The target is an ASCH domain-containing protein from Treponema, and the sequence used here may be just one domain of it.

Target sequence: MTELDEYWNKFISETGRSQDDKCAGDLNFEAKGFVGDEKVALVLGGQKTAFFASWPTFSIDMEPLPVSGELYIVVDRANNPRCVIELESVEIVPFNEVTWEMARQEGEDENLGAWKERQQDALEDEAALVGFEFTPDIKLVFQTFKVVYRG

The binder is a 67-residue minibinder with a short strand and two helices.

Starting sequence: MFRRKFFIFSSSALSEDFLIQMLREFIEYYKFLSSGKLSPEERELYLRRFFAVLRYIINYFRYKALR

The two are predicted to dock like this:
């Protein structure tokens, strides 16, 4: 039984959730090495309540899209569990149609321009790894969430 | 517990730190596949994910070799 399995069981036990509730997976928002767990801190502090993923990666890897109500363990850079989130909405949005109202919920940028610059840079790297091309109308999967457990 | 490993790609996805993360995931999937404890459905899913992560690692080195 892994540390993530133990954390999940603790979550179920302490919150009284049904044993039938399933962990959809774990989320690691941190890509960089030693700087710390800044994005996890944003989640725990309530500044980060959403994130974007690329639609092409789901399609290419034949993974189902996430669904509202799914529960994920958020892990830090070292893969230690830090909280459980529940997806509230899942929406497909072209990159060039993302509004500041959407982008600000990621909690990582000061304005839409900064978000577009950061997000395009990330998508170009992902495209090279996964095997797609960035275009301004590339579909993104916009996911909003709430924290349901912090133990 | 059945769960997906949900990569969040960032502007540093072509970094050594992310390569190390991909290598760890690759090894983890290999261990699951070698365990003999997977159902047919789990085995097929983990095989697909194993080859997806392998593809990412190959593409990382192809990208670095061309730069």
């Amino acid at each position: 039984m892994t540390e993530l399995d133990e954390y999940w069981n603790k979550f179920i036990s302490e919150t009284g959730r049904s044993q039938d509730d399933k962990c959809a997976g774990d989320l690691n928002f941190e890509a960089k090495g030693f700087v710390g767990d800044e994005k996890v801190a944003l989640v725990l502090g309530g500044q980060k309540t959403a994130f974007f993923a690329s639609w092409p990666t789901f399609s290419i890897d034949m993974e189902p899209l996430p669904v509202s109500g799914e529960l994920y363990i958020v892990v830090d850079r070292a893969n230690n569990p830090r909280c459980v989130i529940e997806l509230e909405s899942v929406e497909i949005v072209p990159f060039n149609e993302v509004t500041w109202e959407m982008a600000r919920q990621e909690g990582e940028d000061e304005n839409l321009g900064a978000w577009k610059e950061r997000q395009q840079d990330a998508l170009e790297d992902e495209a090279a790894l996964v095997g797609f091309e960035f275009t301004p109308d590339i579909k993104l999967v916009f996911q909003t969430f709430k924290v349901v457990y912090r133990g | 517990m059945f769960r997906r490993k949900f990569f969040i790609f960032s502007s540093s996805a072509l970094s050594e730190d992310f390569l190390i993360q991909m290598l760890r995931e690759f090894i983890e999937y290999y261990k699951f596949l070698s365990s003999g404890k997977l159902s047919p459905e789990e085995r097929e899913l983990y095989l697909r994910r194993f080859f997806a992560v392998l593809r990412y690692i190959i593409n990382y080195f192809r990208y670095k070799a061309l730069r």

The site takes in a target loop from C23 to G33, the aromatic residues F51, F58 and Y72, the stretch around D61 and E63, and a helix bearing D125, E126, L129 and V130. Every structure, gain, loss and tie described here is estimated by computation, not measured. Each trial modifies the running best, initially the starting design, and all changes are to the binder.

## Trial 1: R48L and R49A

In the binder's second helix, R48 hydrogen-bonds to the backbone of target D61 and M62, and both arginines form salt bridges with target E63. Replacing them is expected to hurt. L48 only grazes the target and A49 makes no lasting contact, probably because short nonpolar side chains cannot answer this acidic patch.

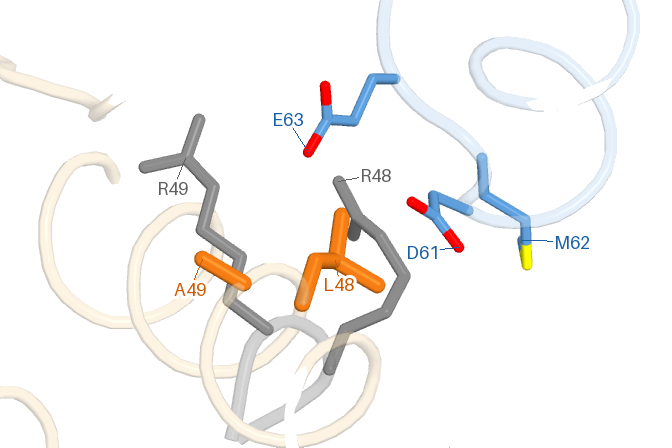
R48L and R49A beside target D61, M62 and E63, with old side chains gray, new ones orange and target residues blue. Dashes in these pictures mark polar contacts in a single prediction; some don't hold up in repeat predictions, and the text doesn't count them.

## Trial 2: S10G and S12G

Both serines lie in the loop after the binder's strand. S10 brushes target A31, A122 and D125, while S12 rests against target K32. The double glycine variant is a better predicted binder and becomes the running best. G12 gains a backbone hydrogen bond to target E30, and binder S15 now meets K32. Glycine's flexibility may let the loop settle more closely, though neither change is tested alone.

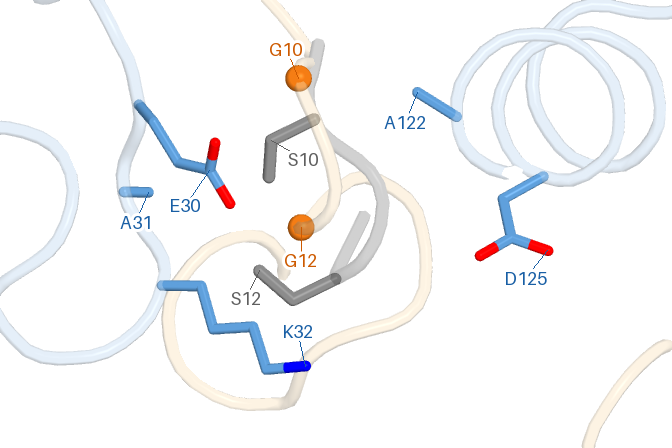
S10G and S12G with target E30, A31, K32, A122 and D125.

## Trial 3: D17Y and N59F

D17, in the binder's first helix, forms a salt bridge with target R77 and a hydrogen bond to the G33 backbone. N59, in the second, hydrogen-bonds to the backbone of target L129. The modelled interaction gets much weaker. Both rings find surfaces to lie against, and Y17 bonds to the R77 backbone, but the original polar links disappear. Added bulk seems a poor substitute for them.

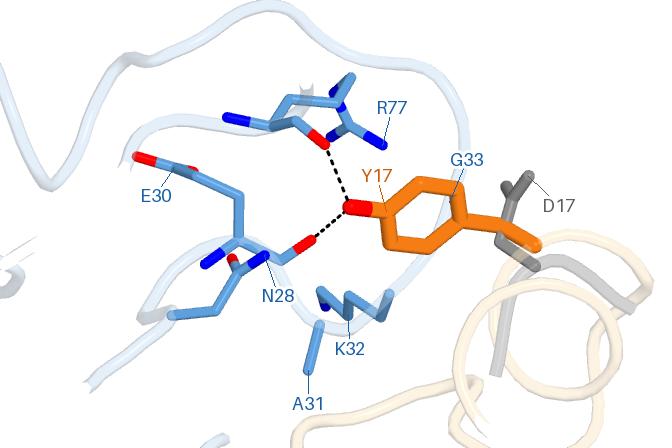
D17Y with target E30, A31, K32, G33 and R77.

## Trial 4: F7T, S11P and Q21R

On the binder's strand, F7 has no persistent target contact. Loop residue S11 hydrogen-bonds to target E30, and Q21, in the first helix, skims target A31. This variant is predicted to bind worse. P11 lies against target A122, and the loop exchanges its bonds to E30 for backbone bonds to target D125. T7 still makes no lasting contact, and the three effects cannot be separated from this result alone.

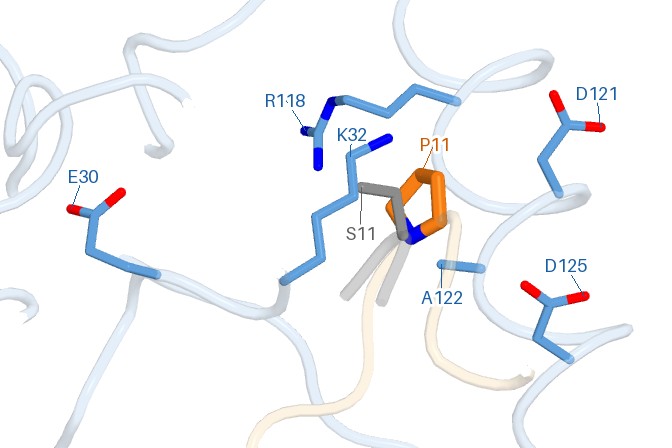
S11P with target E30, K32, R118, A122 and D125.

## Trial 5: R3I, F6Y and D17N

Near the binder's N-terminus, R3 pairs with target D5. F6 nestles among target L27, F51, F58 and Y72, and D17 pairs with target R77. Together the changes are predicted to be harmful. Y6 keeps most of its neighbours and adds a hydrogen bond to target Q143, but neutral I3 and N17 give up their salt bridges, a plausible source of the loss.

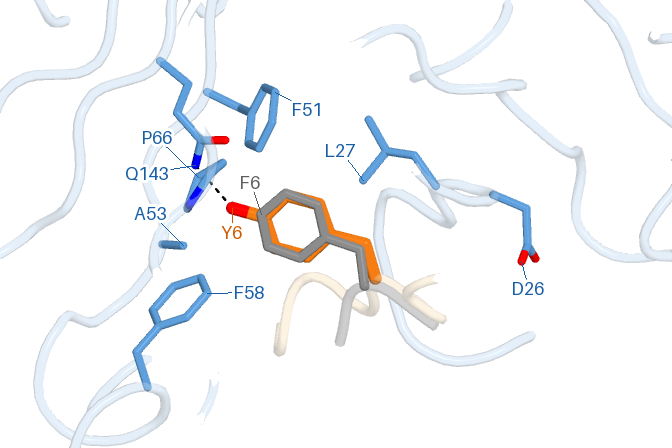
F6Y with target L27, F51, F58 and Q143.

## Trial 6: F7T and F9Y

Binder F7 makes no regular target contact, whereas F9 sits against target T57, E126, L129 and V130. The result is a poorer predicted binder. T7 reaches target A31, while Y9 loses T57. A hydroxyl may be unwelcome in this largely nonpolar patch, but F7T also appears in the weaker design of trial 4 and could be responsible.

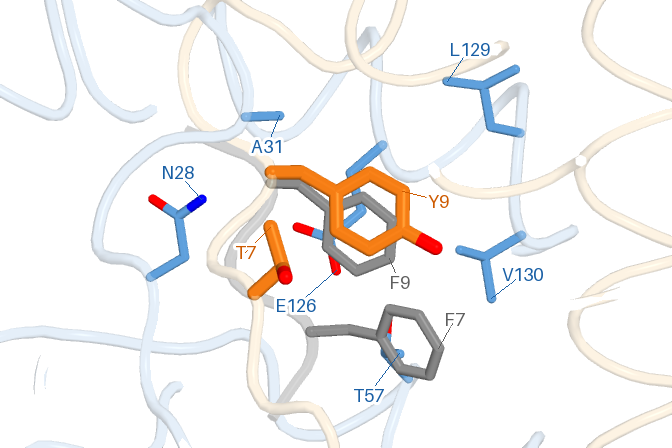
F7T and F9Y with target A31, T57, E126, L129 and V130.

## Trial 7: R3S, I8L and R48V

Binder R3 pairs with target D5, strand residue I8 contacts target L27, F29 and F51, and R48 engages target D61, M62 and E63. The modelled interaction weakens, and the binder shifts position. L8 merely brushes target F52 and A53, V48 retains only M62, and the D5 salt bridge goes. Losing both arginines may matter, as may losing isoleucine's strand-favoring branched shape.

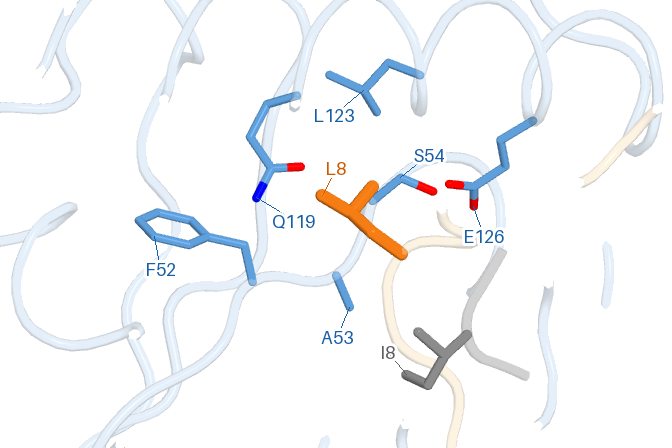
I8L near target F52, A53 and S54, with the old binder laid onto the new pose.

## Trial 8: S11P and Q21R

Binder S11 hydrogen-bonds to target E30, and Q21 lightly touches target A31. Changing both is predicted to be harmless, though no improvement, so the running best stands. P11 meets target R118 and A122, and the loop again bonds to D125. R21 bonds to the E30 backbone but approaches the like-charged target R77.

Trial 4 differs only by F7T, which implicates that change in its loss. Target contacts do not explain this; F7 may instead support the binder's own fold.

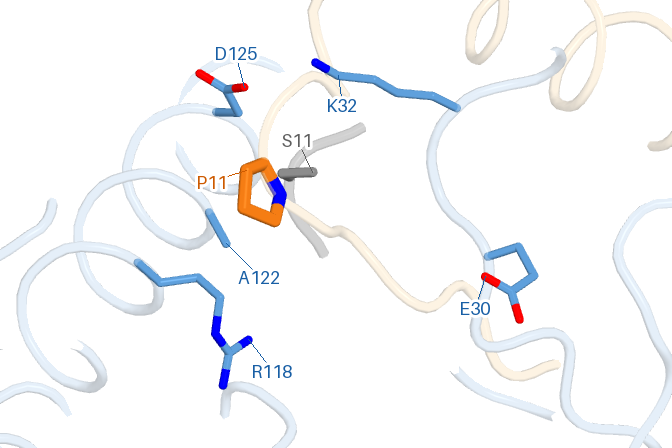
S11P with target E30, R118, A122 and D125.

## Trial 9: M1K and S15D

The binder's first residue, M1, touches target C23, and loop residue S15 lies against target K32. These changes are expected to hurt. K1 has no stable partner, and D15 only skims K32 despite their opposite charges. Binder S11 also loses its bonds to target E30, suggesting a disturbed loop.

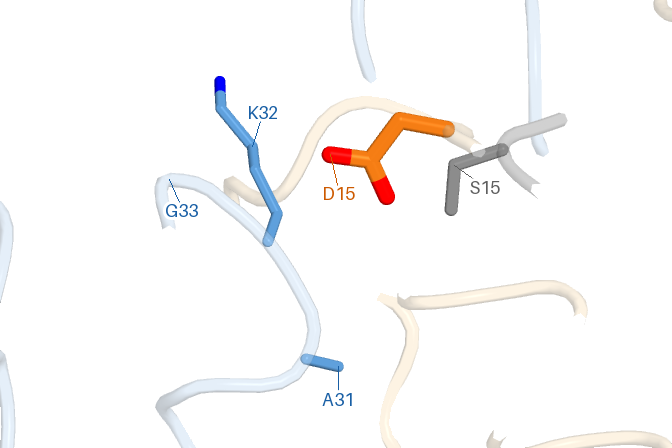
S15D with target A31, K32 and G33.

## Trial 10: K5R and R55E

Just before the binder's strand, K5 forms a salt bridge with target D26. R55, in the second helix, pairs with target D61 and bonds to the V130 backbone. This design is predicted to bind far worse. Its placement is too uncertain to read new contacts from. Repulsion between E55 and D61 is a reasonable suspicion, since K5R preserves charge and R55E reverses it.

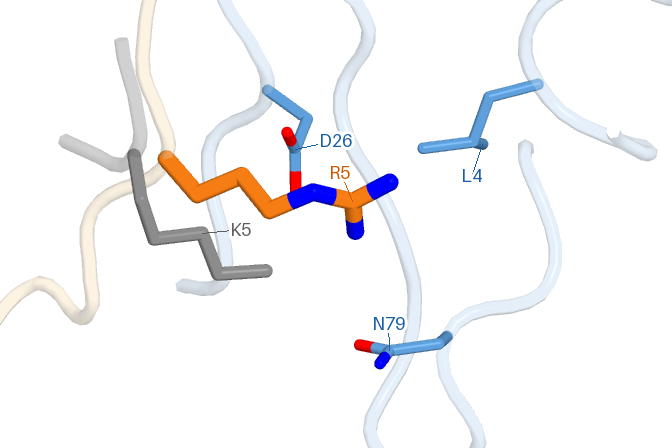
K5R with target L4, D26 and N79.

## Trial 11: R49K and Y60F

In the binder's second helix, R49 pairs with target E63 and Y60 grazes target L129. The variant is a poorer predicted binder. K49 keeps the salt bridge and F60 lies more fully against L129, so local contacts offer no explanation. Farther away, binder F6 loses target F51 and P66, and binder R4 loses target Y72.

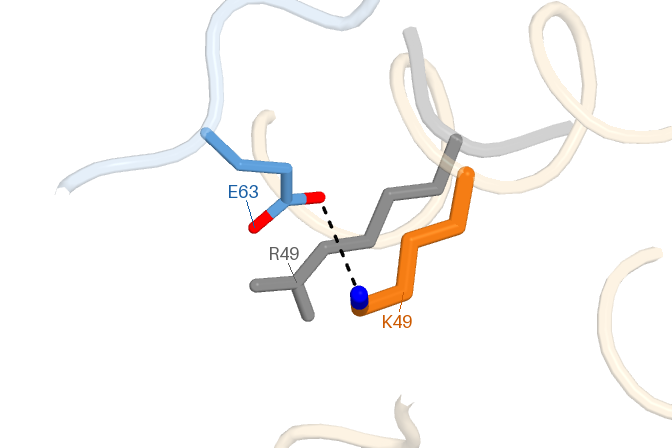
R49K with target E63.

## Trial 12: F6M and Q21R

Binder F6 occupies the hydrophobic patch around target L27, F51, F58 and Y72, while Q21 has only slight contact with target A31. Predicted binding is essentially unchanged, and neither change is kept. M6 retains L27, F51, P66 and Y72, and R21 bonds to the backbone of target R77. Flexible, nonpolar methionine appears able to replace the ring in this combination.

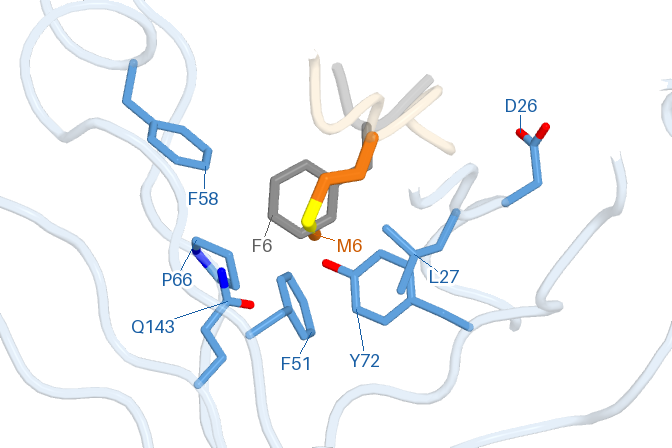
F6M with target L27, F51, F58, P66 and Y72.

## Trial 13: L14N and S15D

In the binder's loop, L14 leans on target D125 and L129, and S15 on target K32. The pair of changes is predicted to be harmful. D15 does form a salt bridge with K32 here, but N14 hardly reaches the target helix. Lost hydrophobic contact is one likely cost, although S15D also accompanies the loss in trial 9.

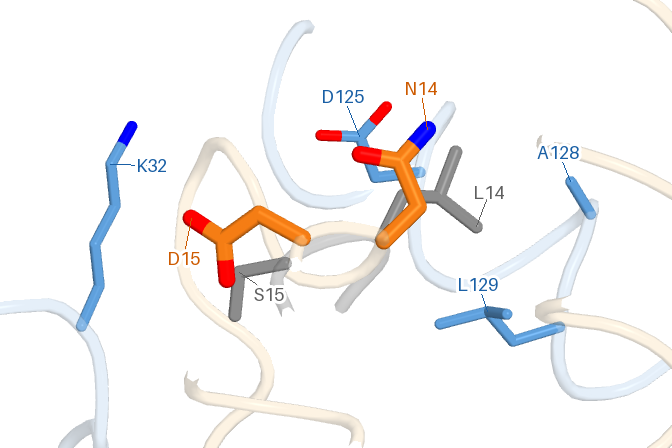
L14N and S15D with target K32, D125, A128 and L129.

## Trial 14: R49K and N59H

Binder R49 pairs with target E63, and N59 bonds to the backbone of target L129. The modelled interaction becomes far weaker. K49 switches to target D26, while H59 bonds to target D61 instead of L129, suggesting a rearranged interface. Both trials that replace N59 lose its backbone bond and fare very poorly, which points to the small amide's importance without isolating it.

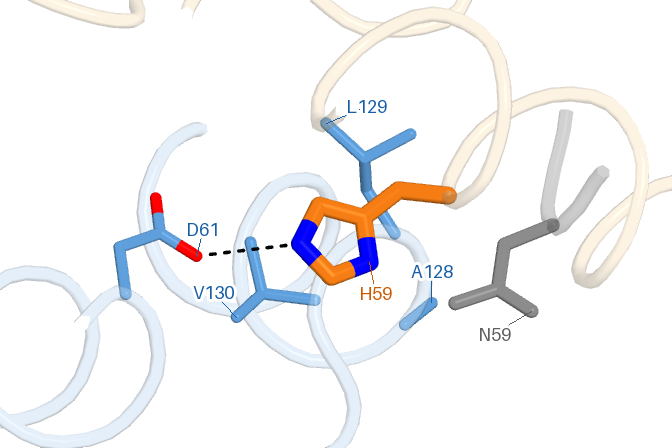
N59H with target D61, A128, L129 and V130.

## Trial 15: K5R, F18T and Q21R

Binder K5 pairs with target D26. In the first helix, F18 contacts target A31 and L129, and Q21 brushes A31. This combination is predicted to bind better and becomes the running best.

R5 lies against target P66 and Y72, leaving D26 to binder R4, and R21 rests on target N28 and A31. The smaller T18 hardly touches the target, while binder M22 meets L129. Repacking may explain the gain, but no single change can claim it. K5R is evidently tolerable here, adding to the suspicion of R55E in trial 10.

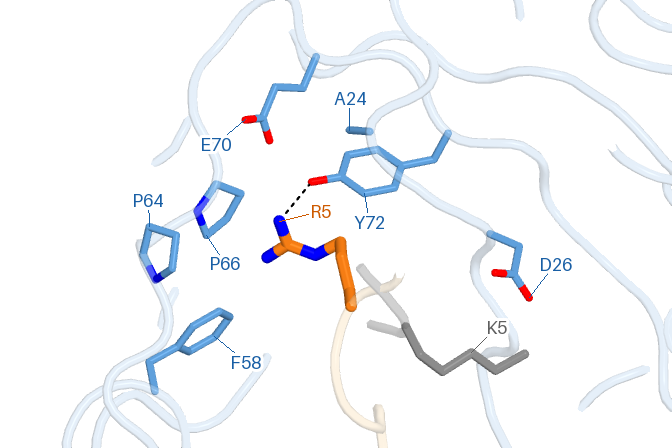
K5R with target D26, P66 and Y72.

## Trial 16: F6M, S11P and Y63A

In the new running best, binder F6 lies against target E63, S11 bonds to target E30, and Y63, in the second helix, touches target A128. These changes are expected to hurt. M6 contacts target L27 and Y72, P11 meets target R118 and A122, and A63 loses touch with the target. F6M and S11P each appeared in a neutral trial, so Y63A is a natural suspect, but those trials used a different background.

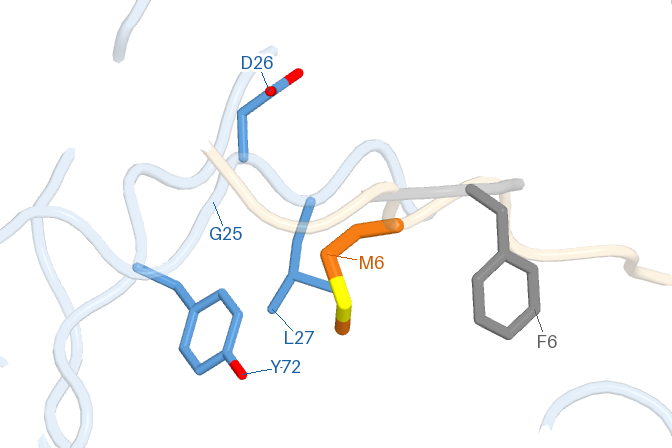
F6M near target G25, D26, L27 and Y72, with the old binder laid onto the new pose.

## What the target wants from a binder

The best design overall comes from trial 15 and carries K5R, S10G, S12G, F18T and Q21R. It is a far better predicted binder than the starting design, and its interface is modelled with confidence.

Final sequence: MFRRRFFIFGSGALSEDTLIRMLREFIEYYKFLSSGKLSPEERELYLRRFFAVLRYIINYFRYKALR

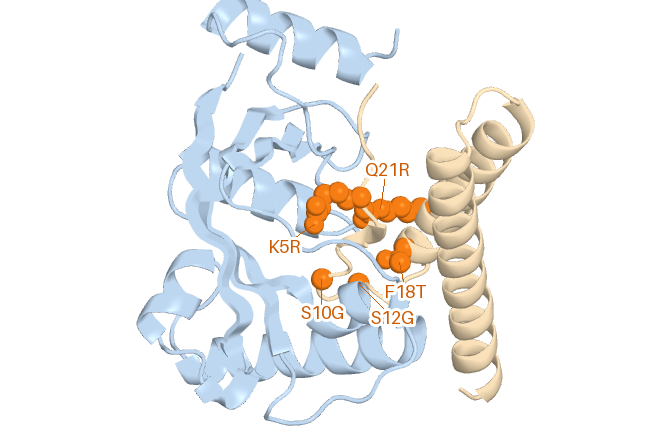
The final complex, with the target pale blue, the binder pale orange and side chains that differ from the start as orange spheres.

Because every trial combines changes, the preferences at single positions remain inferences. The predictions favor a basic second helix, with binder R48, R49 and R55 facing the acidic patch at target D61 and E63, and Y56 hydrogen-bonding to D61. They also favor well-placed polar groups: binder N59 at the backbone of target L129, and binder D17 at target G33 and R77.

Nonpolar binder residues F9, L14 and M22 cover target L129, while I8 meets target F29 and Y63 meets target A128. Glycines at binder positions 10 and 12 suit the loop beside target E30. Arginines at 5 and 21 are favored in combination with threonine at 18, and position 6 can accept methionine in at least one setting.

The predictions argue against removing or reversing the second helix's positive charges, putting rings at binder position 59, neutralizing D17, or making position 14 polar and 15 acidic. They also discourage replacing binder F7 with threonine, even though F7 makes no lasting contact with the target.